User: How does a binder grip a patch of β-strands where greasy side chains lie among acidic ones? It has to cover the former without leaving the latter short of polar partners. The target is a DUF3221 domain-containing protein from Bacillaceae, and the binder is a nanobody.

Target: MKYLLRFLLLVSLTLIGCSPDASQANNADLEAEIIDINEDDTIIVVVIDARSQGYRDYINNKIKLGIPSDYSIDGFQEGQLISVWLNGLIDTEPPSGSATKIKVH

Starting nanobody: QVQLVESGGALVQPGGSLRLSCAASGFTLPIKLMRWYRQAPGKEREWVAGMIVAIGYPSYEDSVKGRFTISRDDARNTVYLQMNSLKPEDTAVYYCNVYSGEEYWGQGTQVTVSS

Folding the sequences together gives this model.
Amino acid sequence: MKYLLRFLLLVSLTLIGCSPDASQANNADLEAEIIDINEDDTIIVVVIDARSQGYRDYINNKIKLGIPSDYSIDGFQEGQLISVWLNGLIDTEPPSGSATKIKVH
Amino acid sequence: QVQLVESGGALVQPGGSLRLSCAASGFTLPIKLMRWYRQAPGKEREWVAGMIVAIGYPSYEDSVKGRFTISRDDARNTVYLQMNSLKPEDTAVYYCNVYSGEEYWGQGTQVTVSS
Repeated sequence: MKYLLRFLLLVSLTLIGCSPDASQANNADLEAEIIDINEDDTIIVVVIDARSQGYRDYINNKIKLGIPSDYSIDGFQEGQLISVWLNGLIDTEPPSGSATKIKVH
Repeated sequence: QVQLVESGGALVQPGGSLRLSCAASGFTLPIKLMRWYRQAPGKEREWVAGMIVAIGYPSYEDSVKGRFTISRDDARNTVYLQMNSLKPEDTAVYYCNVYSGEEYWGQGTQVTVSS
């Protein structure tokens, strides 16, 4: 009786299967701030941080992002910090790409 | 240890001015964004103003443009919000928010605009 309750408490304390919040969000390509929202379902952002070497030269610069087709442009506003996944940028003015995923902070 | 300390909240009459400060300390990564949010009673917290630190780029929510000015002390990790032409609708708790690898929040400072 008492040992079963103590055993259950010990078993529950040994279940350290809690996933940290360092999961999917830590693998975003860019962190960016939205500075403009265009009528053509694109946004202009300033790159705040970059996780891979290939994007680090864009930090503090504007880029233009196409919104993923399953998102609504109405869900975005100037001043938002977003995490962005993308498959590269092309040399337009500003550099541009299509976001594959966006997470608003 | 990371600390964000807001100050400057007060009771002020409509049309008055206040200057809020947010002092940031204990960060080991560069501070890249410094921002102000506010929360009025019964409302959700809303973004007010922000600054992209490396380029000195300020931005503002529409209802405060022309009345509020965000600025930063280059020698210190301190951001200011100069609030002019205050209205009763500006009554809220004002929170400092910082991005430095992740987001951090201050405890807030109360601004009350009332006659």

Expert: Every structure and binding outcome here is predicted rather than measured. The starting nanobody, our first baseline, covers the target's Val46, Ile48 and Leu81 and offers polar partners to its Glu33 and Asp49. Numbering is sequential along each chain, with no antibody scheme.

User: What does K32L do?

Expert: Lys32 in CDR1 lies against the target's Ile48, hydrogen-bonds to its backbone and forms a salt bridge with Asp49. With leucine, predicted affinity decreases sharply. No reliable pose emerges, probably because a hydrocarbon side chain cannot supply lysine's polar interactions.

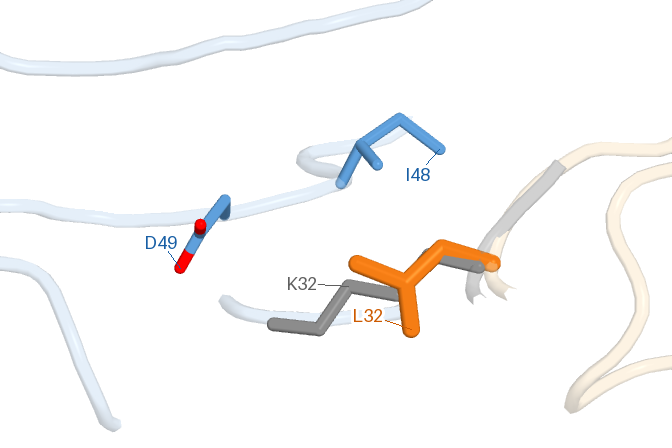
K32L beside the target's Ile48 and Asp49, with the old side chain gray, the new one orange and target residues blue. Throughout, dashed lines are the polar contacts of just the one model drawn; a bond that most other predictions lack is treated as absent in the text.

User: And K32R with L33A?

Expert: Next to Lys32, the binder's Leu33 rests on the target's Ile48 and Leu81. This variant is far less likely to bind, by the model, and its placement is uncertain. Arginine keeps the charge in a different shape, while alanine removes bulk; either could be responsible.

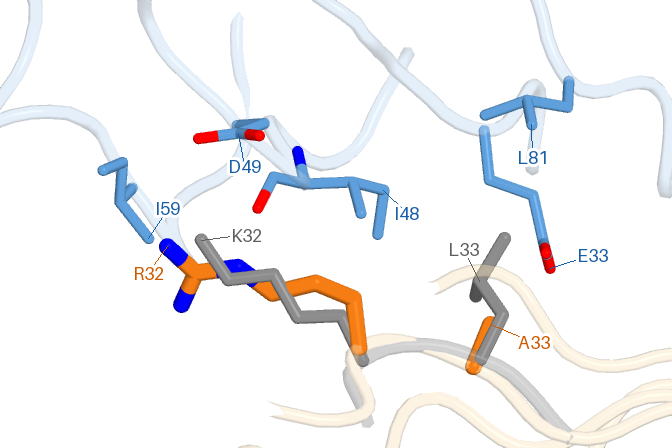
K32R and L33A near the target's Ile48, Asp49 and Leu81.

User: What about S100A?

Expert: Ser100 in CDR3 has no lasting contact with the target. Predicted affinity is essentially unchanged, so the baseline stays. Alanine makes no steady contact either, suggesting that the hydroxyl contributes little.

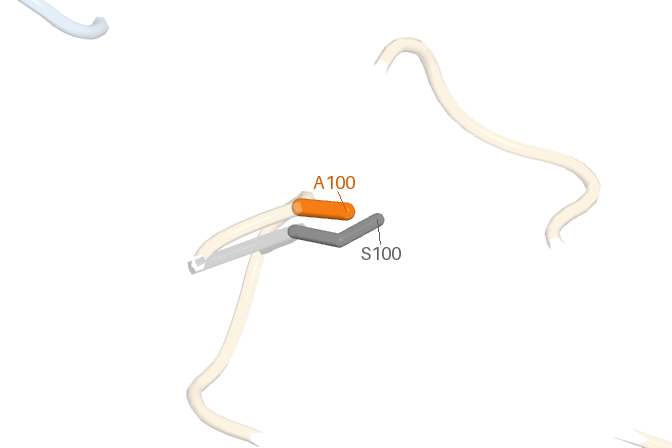
S100A, with no target residue close enough to draw.

User: How does Y99H fare?

Expert: Tyr99 in CDR3 touches the target's Glu31, Ile48, Asp49 and Leu81, and hydrogen-bonds to Asp49. The predicted effect is strongly negative, with no dependable complex. Histidine is smaller and may be unable to cover the hydrophobic pair while reaching the acid.

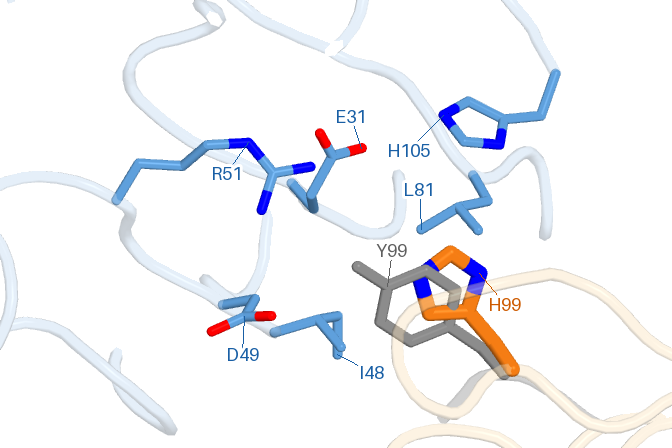
Y99H among the target's Glu31, Ile48, Asp49 and Leu81.

User: Suppose I52K is paired with Y99Q?

Expert: Ile52 in CDR2 sits against the target's Glu33, Val46 and Ile48, sharing Ile48 with the binder's Tyr99. Predicted affinity is much lower, and the nanobody finds no clear position. Both swaps put flexible polar chains against greasy surface, a plausible cost that cannot be divided between them.

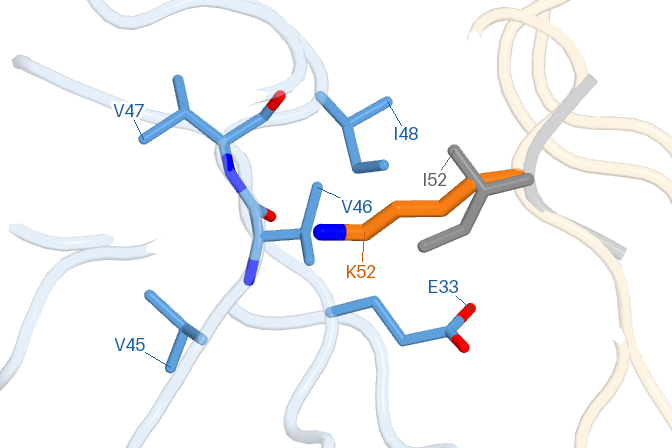
I52K beside the target's Glu33, Val46 and Ile48.

User: What of K32R with L33Y?

Expert: The original CDR1 pair spans the target's Ile48, Asp49 and Leu81. By the model, binding becomes far less likely, with no trustworthy pose. Tyrosine may crowd the site, or arginine may miss lysine's bonding geometry.

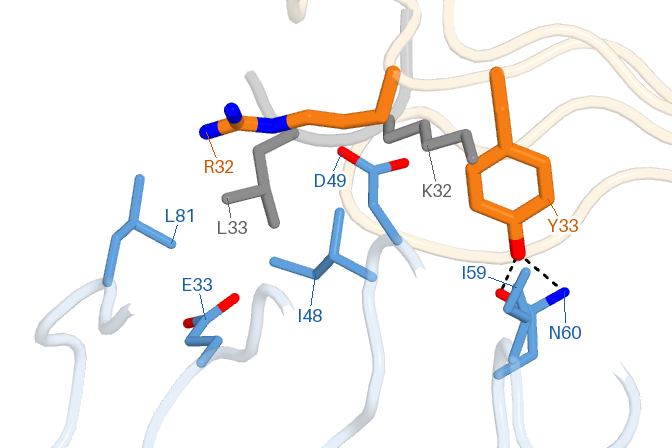
K32R and L33Y near the target's Ile48, Asp49 and Leu81.

User: And Y57L with Y99R?

Expert: Tyr57 in CDR2 leans on the target's Ile35, while the binder's Tyr99 links the hydrophobic patch to target Asp49. Predicted affinity decreases steeply, leaving the interface unresolved. Losing either ring could weaken packing.

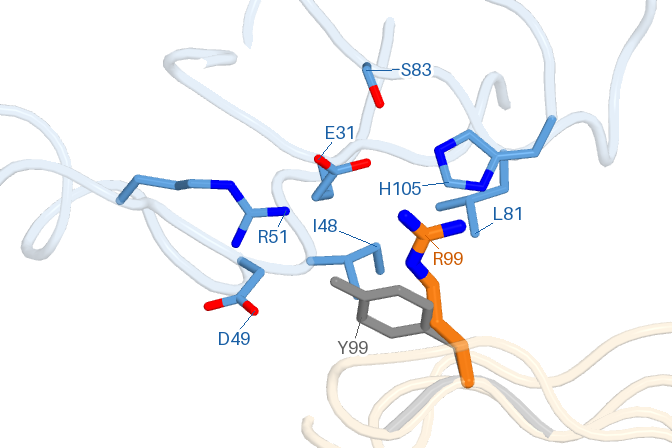
Y99R near the target's Ile48, Asp49, Arg51 and Leu81.

User: What happens with Y57W?

Expert: This replaces the tyrosine on the target's Ile35, and predicted affinity is lower. Tryptophan lies against the target's Lys62 instead, which suggests that the larger ring fits poorly where tyrosine sat.

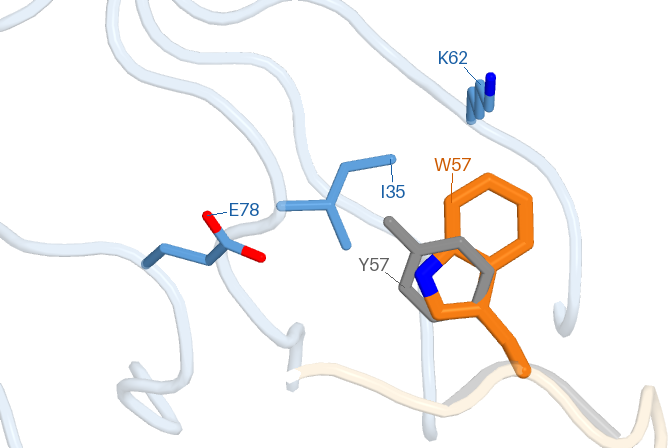
Y57W with the target's Ile35, Lys62 and Glu78.

User: How about L33I with Y99W?

Expert: Both original residues touch the target's Ile48 and Leu81. The predicted effect is negative. The pose shifts: Ile33 keeps only target Ile48, and Trp99 only target Leu81, without the bond to Asp49. In CDR3, Glu103 loses its contact with the target's Leu81 and its hydrogen bond to His105. The new shapes apparently seat the loops differently.

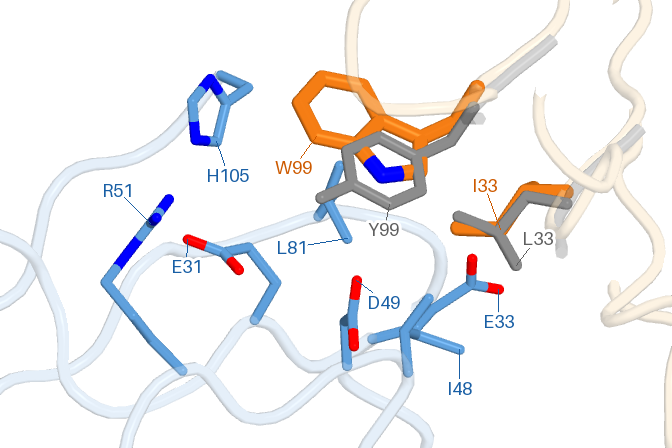
L33I and Y99W near the target's Ile48, Asp49, Leu81 and His105.

User: What do K32G and I52V do together?

Expert: Lys32 pairs with the target's Asp49, and Ile52 covers its Val46 and Ile48. Predicted affinity is far lower, and no convincing complex forms. Glycine cannot make the salt bridge and valine offers less packing surface, so both may contribute.

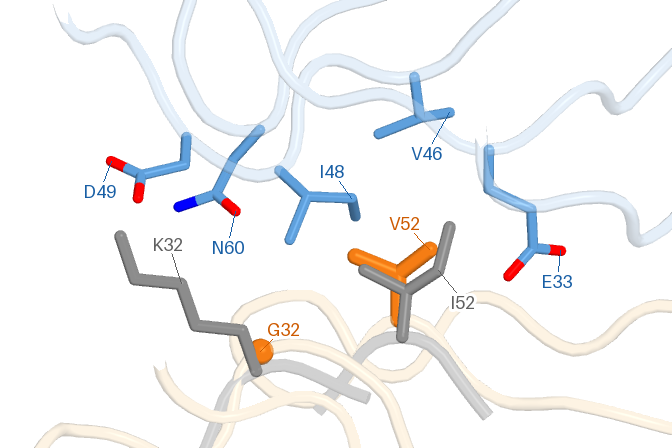
K32G and I52V near the target's Val46, Ile48 and Asp49.

User: And Y99R alone?

Expert: This removes the ring on the target's Ile48 and Leu81. The predicted effect is strongly negative even with the binder's Tyr57 intact, and the pose is unreliable. Nearby acids might welcome arginine, but charge seemingly cannot replace tyrosine's fit.

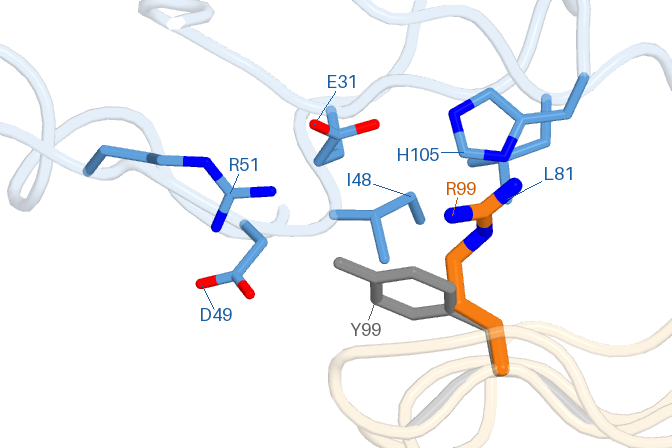
Y99R among the target's Glu31, Ile48, Asp49 and Arg51.

User: What about L33A by itself?

Expert: Leu33 bridges the target's Ile48 and Leu81. With alanine, the nanobody is much less likely to bind, by the model. It has no settled placement, presumably because a methyl group cannot span that patch.

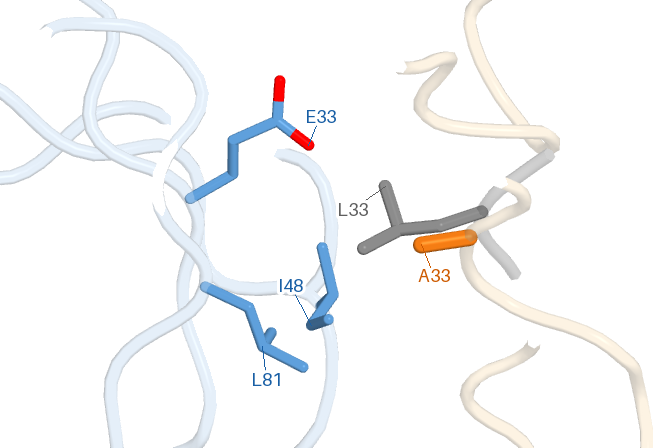
L33A beside the target's Glu33, Ile48 and Leu81.

User: And Y99W by itself?

Expert: Tyr99 supplies both packing and a bond to the target's Asp49. Predicted affinity decreases greatly, with no credible pose, perhaps because tryptophan is bulkier and lacks the hydroxyl. The loss is milder alongside L33I, for reasons the contacts leave unclear.

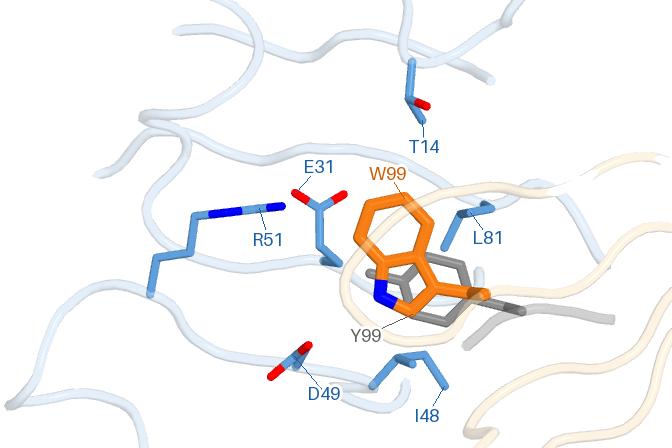
Y99W among the target's Glu31, Ile48, Asp49 and Leu81.

User: How do L33F and Y99F fare?

Expert: Leu33 and Tyr99 share the target's Ile48 and Leu81. Predicted affinity is much lower, and the contacts cannot be assigned. Extra bulk at 33 or the missing hydroxyl at 99 could explain it; this pair isolates neither.

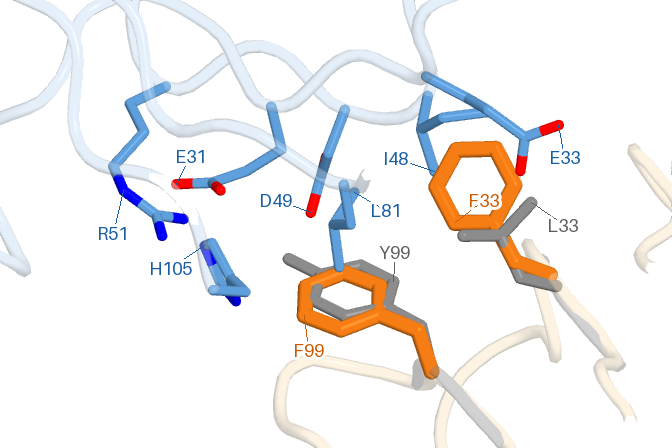
L33F and Y99F near the target's Ile48, Asp49 and Leu81.

User: What does A54S do?

Expert: Ala54 in CDR2 only grazes the target's Asn60. The predicted effect is strongly negative, with no well-defined complex. So faint a contact does not explain so large a loss.

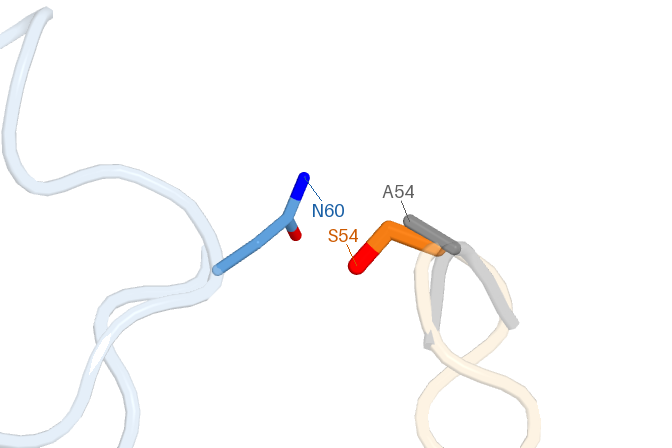
A54S beside the target's Asn60.

User: And L33Q?

Expert: This replaces the leucine on the target's Ile48 and Leu81. By the model, the variant is far less likely to bind, and its position is uncertain. Glutamine is similar in size, but its amide probably resists burial against hydrocarbon.

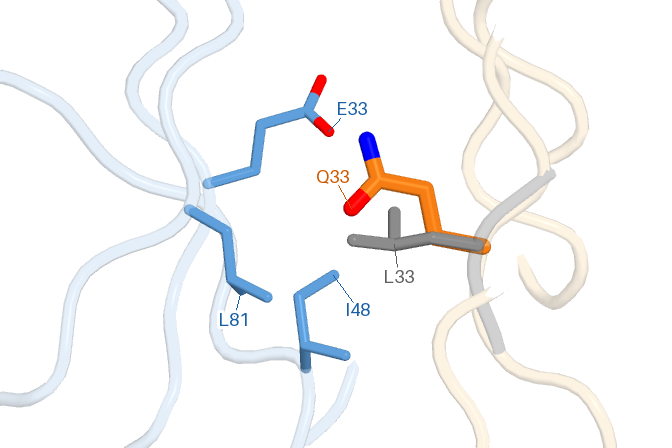
L33Q beside the target's Glu33, Ile48 and Leu81.

User: What about L33F with I55V?

Expert: Leu33 covers the hydrophobic patch, and Ile55 in CDR2 touches the target's Asn60. Predicted affinity decreases sharply, without a reliable pose, so the starting nanobody remains the baseline. Crowding by phenylalanine is plausible, though the shorter valine could also matter.

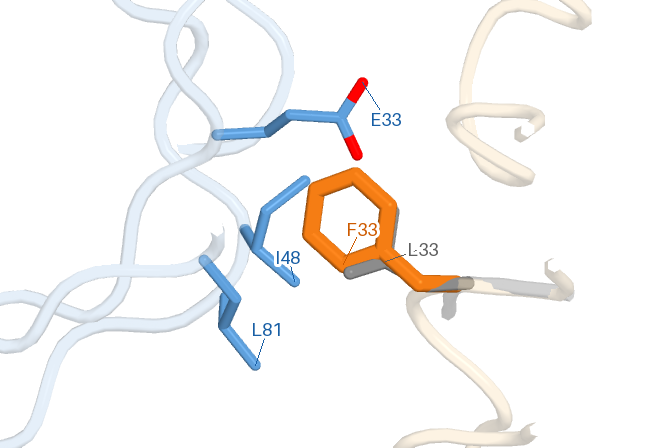
L33F beside the target's Glu33, Ile48 and Leu81.

User: How about G56N with S100A?

Expert: Neither Gly56 in CDR2 nor Ser100 steadily touches the target. Predicted affinity increases, and both swaps enter the baseline. The new residues make no lasting contact either, but the binder's Glu103 now rests against the target's His105 as well as hydrogen-bonding to it. Since S100A alone is neutral, the gain likely comes from G56N or the combination. Replacing glycine might steady the loop, though the contacts do not establish that.

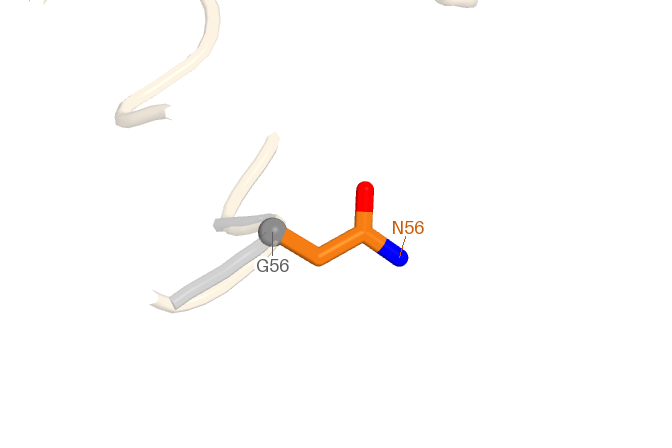
G56N, with no target residue close enough to draw.

User: And P58L?

Expert: Pro58 in CDR2 has no persistent target contact. Predicted affinity is higher than for the updated baseline, so this swap is kept too. Leucine gains no steady partner; removing proline's backbone constraint may help neighboring residues settle, but that is conjecture.

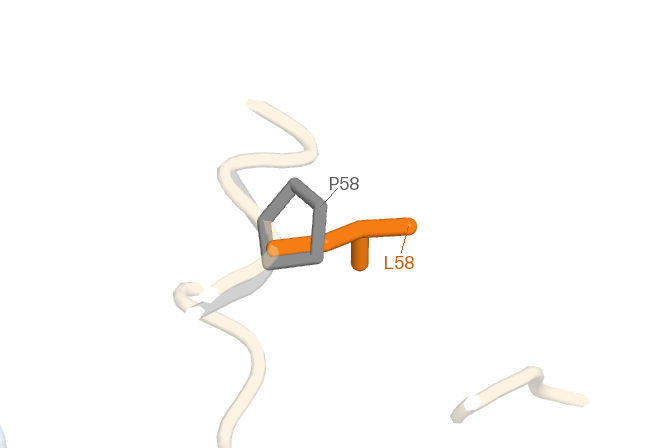
P58L, with no target residue close enough to draw.

User: Which design comes out best?

Expert: The one carrying G56N, P58L and S100A has far higher predicted affinity than the start, with a confidently modelled interface.

Final nanobody: QVQLVESGGALVQPGGSLRLSCAASGFTLPIKLMRWYRQAPGKEREWVAGMIVAINYLSYEDSVKGRFTISRDDARNTVYLQMNSLKPEDTAVYYCNVYAGEEYWGQGTQVTVSS

Its central contacts persist. The binder's Arg35 adds a salt bridge to the target's Glu33, which no longer hydrogen-bonds to binder Ser59, and binder Ile55 moves from the target's Asn60 to Val46.

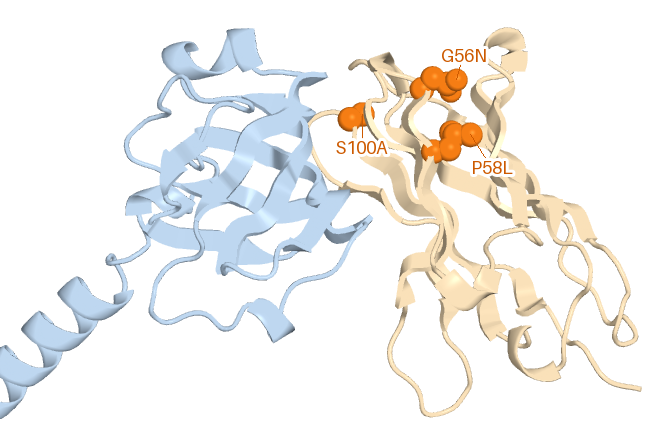
The final complex, with the target pale blue, the binder pale orange and the side chains changed by G56N, P58L and S100A as orange spheres.

User: So what does this target want from a binder?

Expert: The predictions favor closely fitted hydrophobic cover with polar partners around it. On the binder, that means medium aliphatic side chains, Leu33 and Ile52, over the target's Val46, Ile48 and Leu81. It also means a positive Lys32 and an aromatic, hydrogen-bonding Tyr99, both engaging the target's Ile48 and Asp49.

Around this center, the binder's Tyr57 covers target Ile35, its Arg35 bonds to target Glu33 and the Gly79 backbone, its framework Trp47 rests on that glycine, and its Glu103 bonds to target His105.

The predictions disfavor a tiny or polar residue at binder position 33, leucine at 32, tryptophan at 57, serine at 54 and every variant tried that replaces Tyr99. They favor keeping the contact residues and adjusting nearby CDR2 positions that have no steady contact with the target, as with Asn56 and Leu58.